# An antibody Fv against a bacterial PIN domain-containing protein

The target is a bacterial PIN domain-containing protein: MKIVFDTNVLISAFIAIGPSKDVFEYVVENHDVILSPYILKELREKLLRKLGFSREEYKEIEEILTGSVVISIEESGKAPNFSDKKDLPVLDLCISVEADLLITGDKQIQKLKRIGQTKVVSPSEFWNVEKEWL

The starting Fv, each chain numbered sequentially: VH: QVQLQQSGPELVKPGASVKISCKASGYNFSRSRLSWVKQRPGEGPEWIGRIVPKFGKSSSTGKFKDKATLTADKSSNTAYIHLSSLTSEDSAVYFCARYVNSNSADYWGQGTTLTVSS VL: DIQMTQSPASLSASVGEAVTITCRLSENVNGYLAWYQQKQGKSPQLLVYRISSLAEGVPSRFSGSGSGTQFSLKINSLQPEDFGTYYCQHSNGGPWTFGGGTKLEIK

Predicted structure:
């Protein structure tokens, strides 16, 4: 599957022992994780500026990501109309790469259920999708 | 260095059961998906199902739902297929294969020939 | 279920020739199409994954291409070791579907 993570799920995967970390570690070994320069920039800004990570700590995360994920620069321009404009780039990425899943904790995005062919799930809901395909 | 070593050939009677093993090495067996494939003589490969050893959870096609049971032993890095109520239709070569993120198999076991003969 | 039509079913060609095998699907594969070579009595071996990526150790005379629902495997400058049966394969994360196969004989 082609799987997109939103920035906050990525942050949770790297700062905590919990559902987002388990999902990310499994997905990078078993699926294609696709990110955009927008998501990477937002991740970097939040880790360094809001969460106070050192440059060394961020570099470790950056090395894991660049060794594990696909970076897409494609833009579809077809993202659905959505009230939170900050979310439009992640929705557009899902459409442009024809993602199978978007993994997000954002309840407003989860209410969409789907974005074109992309199914929207929480980190905990991911395991139900993976088990259904098993 | 990745290897999938399958158990040897089986000759069994109709109505019997058989268990074929696939021992994995050289990669993270627990977190990697593994598929089983059936191939009858002169036919193409037919996907039976897959297992994710981390969950002990398997999935198979409806054709194989009551025929095949897929299991894994994480402590020995070994996957198993248990075939029951054998008929001549079950005579085939059975392969295990490592399931990668491209939804394809980059490493295959050598195959196990099952012959069901009266 | 996805329908896969592989053509031709059999092919004879001489060493040094170029051959093309085609796989057509009833729906979009979303980038997950693979090609395998199988020698008689052996397991399948991965040649191409994600439509056009060569598996490790596969000679550059092999190439995959295609988009949408139609895909091809091309072998340039056919070698004696290329004799065997070729299969296309797809999965969107669920069941694997294989094409009917193409038996390649070296003339």
């Amino acid at each position: 599957m082609k799987i997109v993570f939103d920035t906050n799920v990525l942050i949770s995967a790297f700062i905590a022992i919990g559902p987002s970390k388990d999902v990310f570690e499994y997905v990078v070994e078993n699926h294609d994780v696709i990110l955009s320069p927008y998501i990477l920039k937002e991740l970097r800004e939040k880790l360094l500026r809001k969460l106070g990570f050192s440059r060394e700590e961020y570099k470790e995360i950056e090395e894991i990501l660049t060794g594990s994920v696909v970076i897409s620069i494609e833009e579809s321009g077809k993202a659905p109309n959505f009230s939170d404009k900050k979310d439009l780039p992640v929705l557009d990425l899902c459409i442009s790469v024809e993602a199978d899943l978007l993994i997000t904790g954002d309840k407003q995005i989860q209410k969409l259920k789907r974005i074109g062919q992309t199914k929207v799930v929480s980190p905990s809901e991911f395991w139900n999708v993976e088990k259904e395909w098993l | 260095q990745v290897q999938l070593q399958q158990s040897g050939p089986e000759l069994v009677k109709p109505g019997a059961s058989v268990k074929i093993s696939c021992k994995a090495s050289g990669y993270n067996f627990s977190r990697s998906r593994l598929s089983w494939v059936k191939q009858r003589p002169g036919e193409g490969p037919e996907w039976i199902g897959r297992i994710v050893p981390k969950f002990g959870k398997s999935s198979s096609t409806g054709k194989f739902k009551d025929k095949a049971t897929l299991t894994a032993d994480k402590s020995s890095n070994t996957a198993y297929i248990h075939l029951s109520s054998l008929t001549s239709e079950d005579s085939a070569v059975y392969f295990c294969a490592r399931y990668v993120n491209s939804n394809s198999a980059d490493y295959w076991g050598q195959g196990t020939t099952l012959t069901v003969s009266s | 279920d996805i329908q896969m039509t592989q053509s031709p079913a059999s092919l004879s060609a001489s060493v040094g020739e170029a051959v093309t095998i085609t796989c057509r699907l009833s729906e979009n594969v979303n980038g997950y199409l693979a090609w395998y070579q199988q020698k008689q009595g052996k397991s399948p071996q991965l040649l191409v994954y994600r439509i056009s990526s060569l598996a490790e150790g596969v000679p550059s005379r092999f190439s995959g291409s295609g988009s949408g629902t139609q895909f091809s495997l091309k072998i340039n400058s056919l070698q004696p070791e290329d004799f065997g049966t070729y299969y296309c394969q797809h999965s969107n994360g669920g069941p694997w579907t294989f094409g009917g196969g193409t038996k390649l004989e070296i003339k």

Every structure and effect on binding described here is computed rather than measured.

## The heavy-chain loops

Carrying heavy arginine 31 to leucine, the predicted complex appears less stable than the baseline, our starting design. Arg31 forms a salt bridge with target Glu25, lies against Glu29 and shares a backbone hydrogen bond with Asn30. Leucine cannot form that bridge, but this variant is not placed reliably enough to establish the cause.

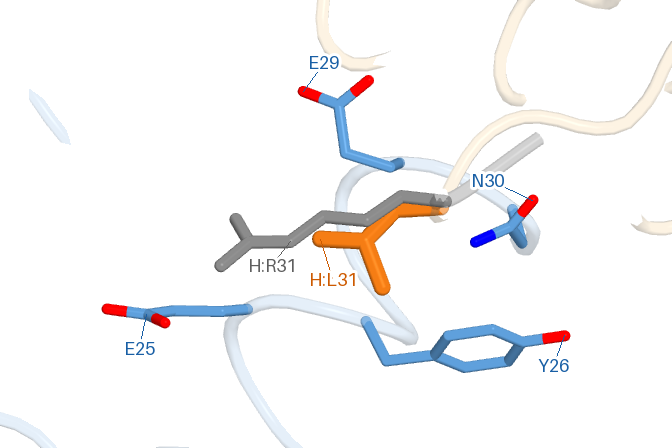
Heavy arginine 31 to leucine near target Glu25, Tyr26, Glu29 and Asn30, with the old side chain gray, the new orange and the target blue. Throughout, dashed lines are the polar contacts of just the one model drawn; the text goes by what most predictions agree on, which may be fewer bonds.

Under heavy lysine 54 to tyrosine, the interface is predicted to weaken. Lys54 only grazes target Trp127, and the variant's placement is again uncertain, so contacts offer no explanation.

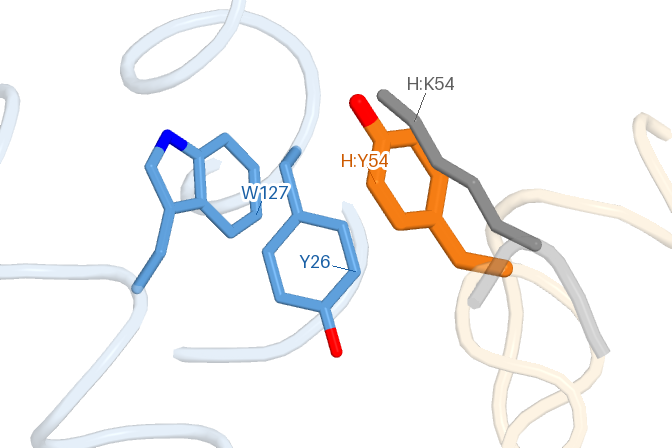
Heavy lysine 54 to tyrosine near target Tyr26 and Trp127.

Together, heavy valine 52 to isoleucine, phenylalanine 55 to isoleucine and asparagine 101 to lysine appear to boost predicted binding. Position 52 keeps target Tyr26 and trades Leu134 for Glu130, while 55 keeps Trp127 but releases Tyr26. Lys101 still rests against target Asn30 and His31, adding a backbone-to-backbone hydrogen bond with Glu29. Meanwhile light Asn30 loses interactions with target Lys2, Glu98 and Asp100. No mutation can be credited alone, and all three enter the baseline.

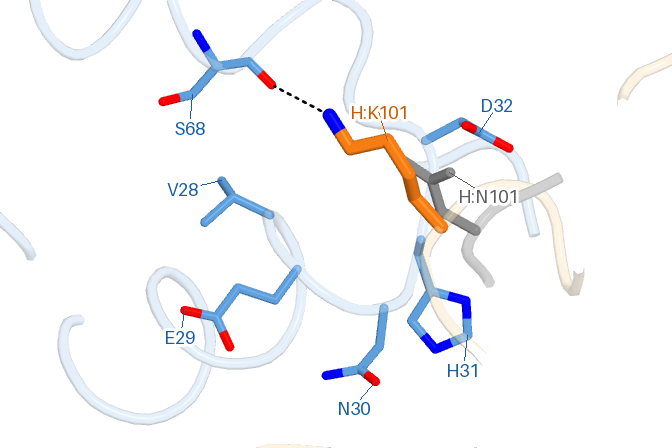
Heavy asparagine 101 to lysine among target Val28, Glu29, Asn30, His31, Asp32 and Ser68.

With heavy lysine 57 to aspartate, predicted binding appears greatly enhanced. Both residues lie against target Lys131, so an acid probably suits this positive neighbour better, although no salt bridge appears. Heavy Ile52 leaves target Glu130, while heavy Arg33 gains a salt bridge to that glutamate, a hydrogen bond to Asn30 and contact with Leu134. Asp57 joins the baseline.

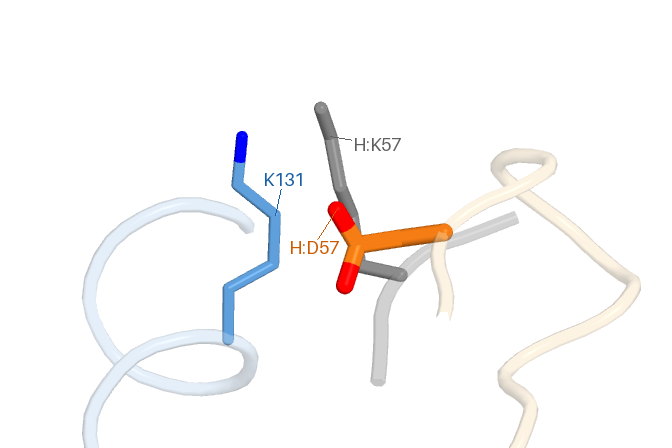
Heavy lysine 57 to aspartate beside target Lys131.

## Light CDR3 and the target's C-terminus

With light glycine 93 to proline, the modelled complex looks less stable than the baseline. Glycine brushes target Trp133 and Leu134, whereas proline makes no lasting contact, and heavy Asn103 also loses Trp133. The loop may need a backbone shape that proline disallows.

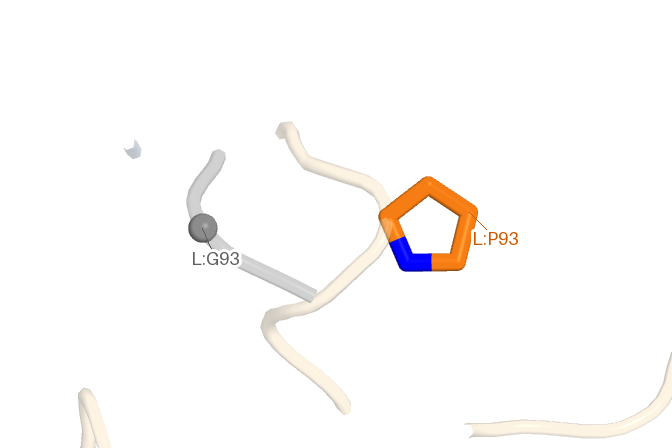
Light glycine 93 to proline, with the old binder overlaid on the new pose and no target residue close enough to draw.

Light proline 95 to serine is expected to make the interface much weaker. Serine reaches target Leu134, where proline has no persistent contact. However, heavy Arg33 rearranges, exchanging its hydrogen bonds to target Asn30 for a backbone one and shifting toward Trp133 and the Leu134 backbone. Proline probably helps indirectly by shaping the loop.

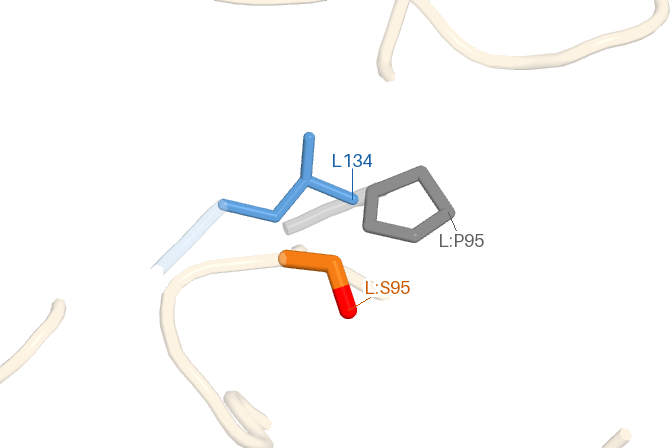
Light proline 95 to serine beside target Leu134.

## Heavy CDR2 and CDR1 against the target's helices

Heavy arginine 50 to tyrosine appears to compromise predicted binding severely. Contact with target Leu134 survives, but the hydrogen bond moves from the Lys131 backbone to that of Glu130. Heavy Lys54 loses target Trp127, and heavy Ile55 loses Lys131, although heavy Asp57 now forms a salt bridge with that lysine. Arginine's reach and charge may fit this helix end better than a rigid ring.

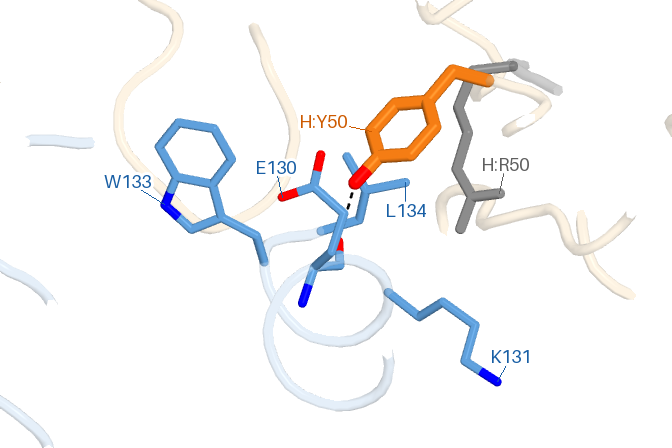
Heavy arginine 50 to tyrosine near target Glu130, Lys131, Trp133 and Leu134.

In the presence of heavy aspartate 57 to leucine, predicted binding appears sharply diminished. Leucine still meets target Lys131, but heavy Arg33 loses its Glu130 salt bridge and Leu134 contact, and heavy Arg50 switches to the Glu130 backbone. A new bridge from heavy Arg31 to target Glu29 apparently cannot compensate. With lysine and leucine both trailing aspartate, the negative charge itself probably matters.

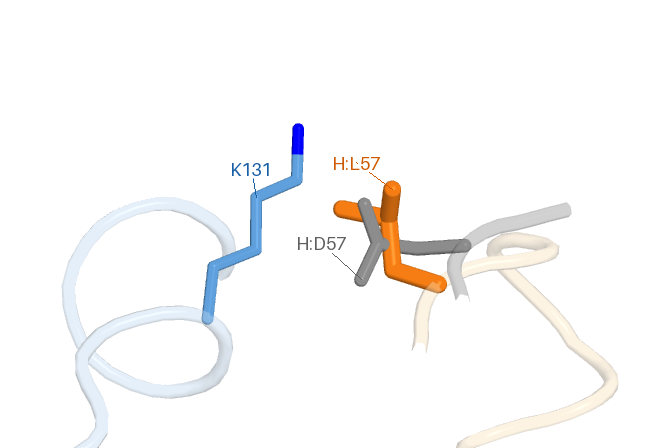
Heavy aspartate 57 to leucine beside target Lys131.

Carrying heavy arginine 31 to isoleucine, the modelled complex appears about as stable as the baseline, which we keep. Contact with target Glu25 disappears, salt bridge included, while the Glu29 contact and backbone hydrogen bond to Asn30 remain. The bridge therefore seems dispensable in this background.

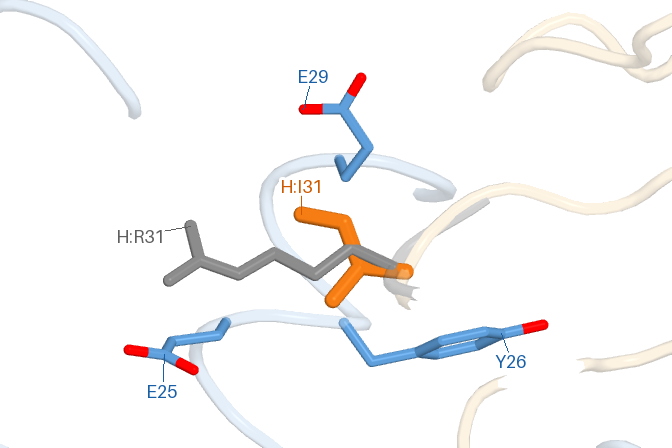
Heavy arginine 31 to isoleucine near target Glu25, Tyr26 and Glu29.

Under heavy isoleucine 55 to glutamine, the computed interface becomes far weaker. Glutamine keeps target Trp127 but loses Lys131, and heavy Lys54 leaves Trp127. Target Leu134 moves from heavy Arg33 and Ile52 to heavy Trp47 and Ser59. A polar amide probably fits poorly between a tryptophan ring and a lysine's hydrocarbon stem.

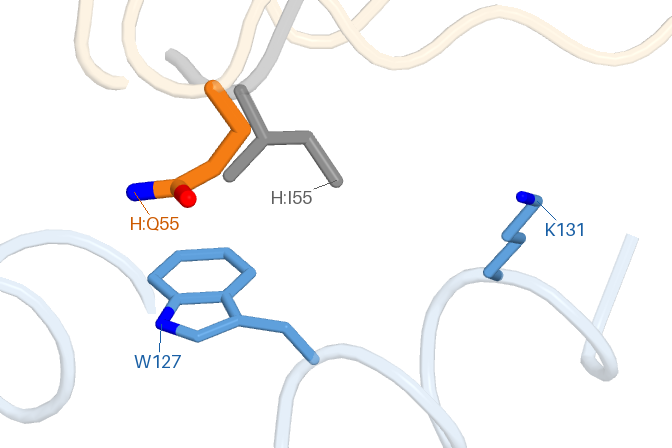
Heavy isoleucine 55 to glutamine beside target Trp127 and Lys131.

Combining heavy arginine 33 to proline, arginine 50 to isoleucine and isoleucine 52 to threonine appears to compromise predicted binding heavily. All three original residues touch target Leu134, Arg33 and Ile52 also meet Tyr26, and the arginines bond to Asn30, Glu130 and Lys131. The replacements plausibly dismantle this cluster, but the variant has no dependable placement, and the blame cannot be divided.

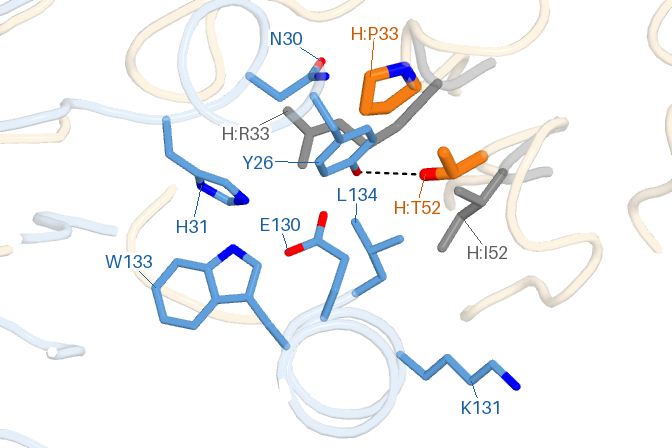
Heavy arginine 33 to proline and isoleucine 52 to threonine near target Tyr26, Asn30, His31, Glu130, Lys131, Trp133 and Leu134.

## Heavy position 31 and the light-chain loops

With heavy serine 30 to threonine, heavy arginine 31 to leucine and light asparagine 92 to glutamine, predicted binding appears essentially unaffected, and the baseline stays. Heavy position 30 still makes no lasting contact, and light 92 still skims target Trp133. Leu31 loses the salt bridge but keeps target Glu25, Glu29 and the Asn30 backbone bond, while heavy Lys54 gains Tyr26. Leucine's earlier cost thus seems to depend on the surrounding sequence.

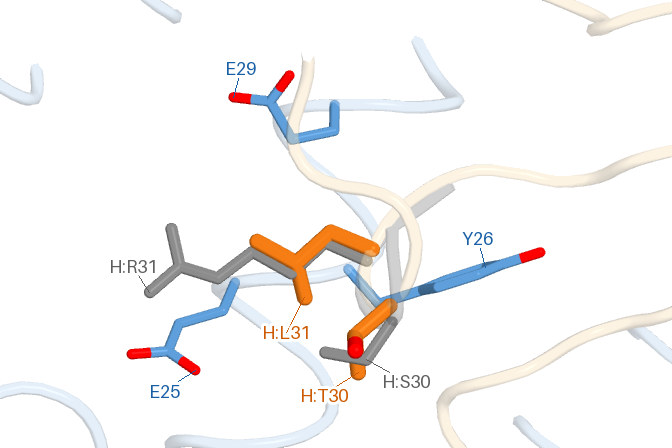
Heavy arginine 31 to leucine and serine 30 to threonine near target Glu25, Tyr26 and Glu29.

Carrying heavy arginine 31 to lysine, heavy isoleucine 55 to leucine and light glycine 93 to glutamate, the predicted complex appears less stable than the baseline. Lys31 preserves the bridge to target Glu25 but leaves Glu29, Leu55 adds Glu130, and Glu93 grazes only Trp133. Heavy Arg33 loses target Tyr26, Leu134 and its Glu130 bridge. That may explain the decline, though no single mutation can be blamed.

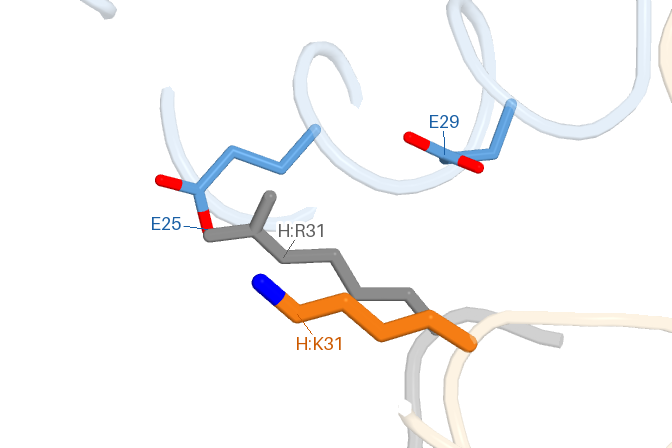
Heavy arginine 31 to lysine near target Glu25 and Glu29.

Light tyrosine 32 to glycine is predicted to weaken the interface. Tyrosine hydrogen-bonds to the target's Met1 backbone and lies against Trp133, and glycine does neither. Light Gly94 also loses its backbone bond with Trp133, and target Leu134 shifts from heavy Arg33 and Ile52 toward heavy Trp47 and light Pro95. The ring probably steadies the target's tail.

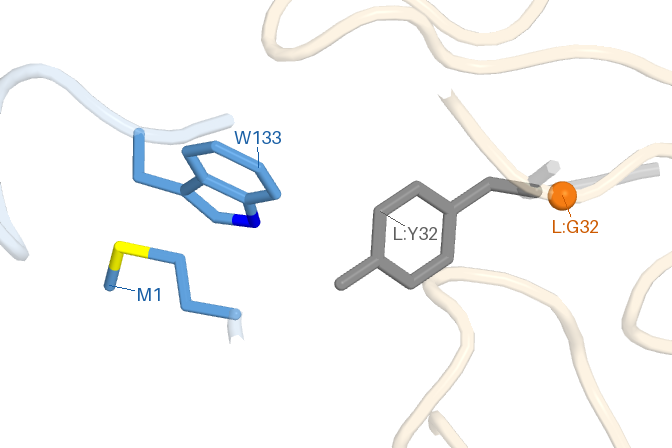
Light tyrosine 32 to glycine near target Met1 and Trp133.

## The whole interface

The best design carries heavy Ile52, Ile55, Asp57 and Lys101. Its predicted binding far exceeds the starting design's, with moderate confidence in the interface.

Its sequence is: VH: QVQLQQSGPELVKPGASVKISCKASGYNFSRSRLSWVKQRPGEGPEWIGRIIPKIGDSSSTGKFKDKATLTADKSSNTAYIHLSSLTSEDSAVYFCARYVKSNSADYWGQGTTLTVSS VL: DIQMTQSPASLSASVGEAVTITCRLSENVNGYLAWYQQKQGKSPQLLVYRISSLAEGVPSRFSGSGSGTQFSLKINSLQPEDFGTYYCQHSNGGPWTFGGGTKLEIK

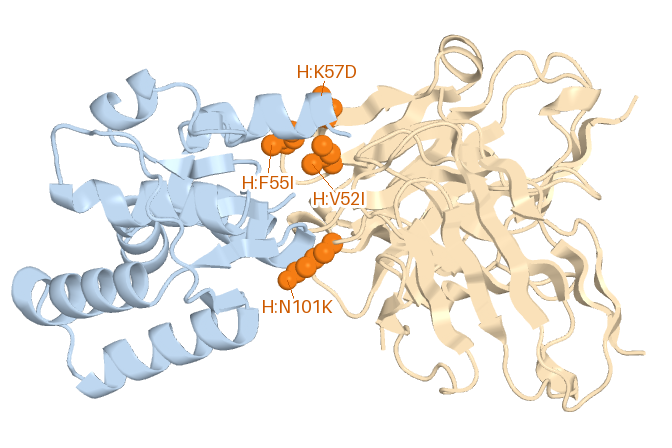
The final complex, with the target pale blue, the binder pale orange and side chains that differ from the start as orange spheres.

The predictions favor a heavy-chain cluster with Arg33 linking target Asn30 and Glu130, Arg50 bonding to the Lys131 backbone, and Ile52 against Tyr26 and Leu134. Alongside, they favor a hydrophobic residue at heavy 55 against target Trp127 and an acid at heavy 57 beside Lys131. Heavy Lys54 pairs with target Asp22, and heavy Lys101 lies along target residues 28 to 31. Heavy 31 is more forgiving, accepting isoleucine in the improved background.

In the light chain, the predictions favor aromatic Tyr32 against target Trp133, with Gly93 and Pro95 preserved around Gly94, which bonds to that tryptophan's backbone. Light Arg50 pairs with target Asp32, though it is untested.

They disfavor tyrosine at heavy 50 or 54, glutamine at heavy 55, and lysine or leucine at heavy 57. Above all, avoid disturbing heavy Arg33's hold on target Glu130 and Leu134, which often loosens when predicted binding falls.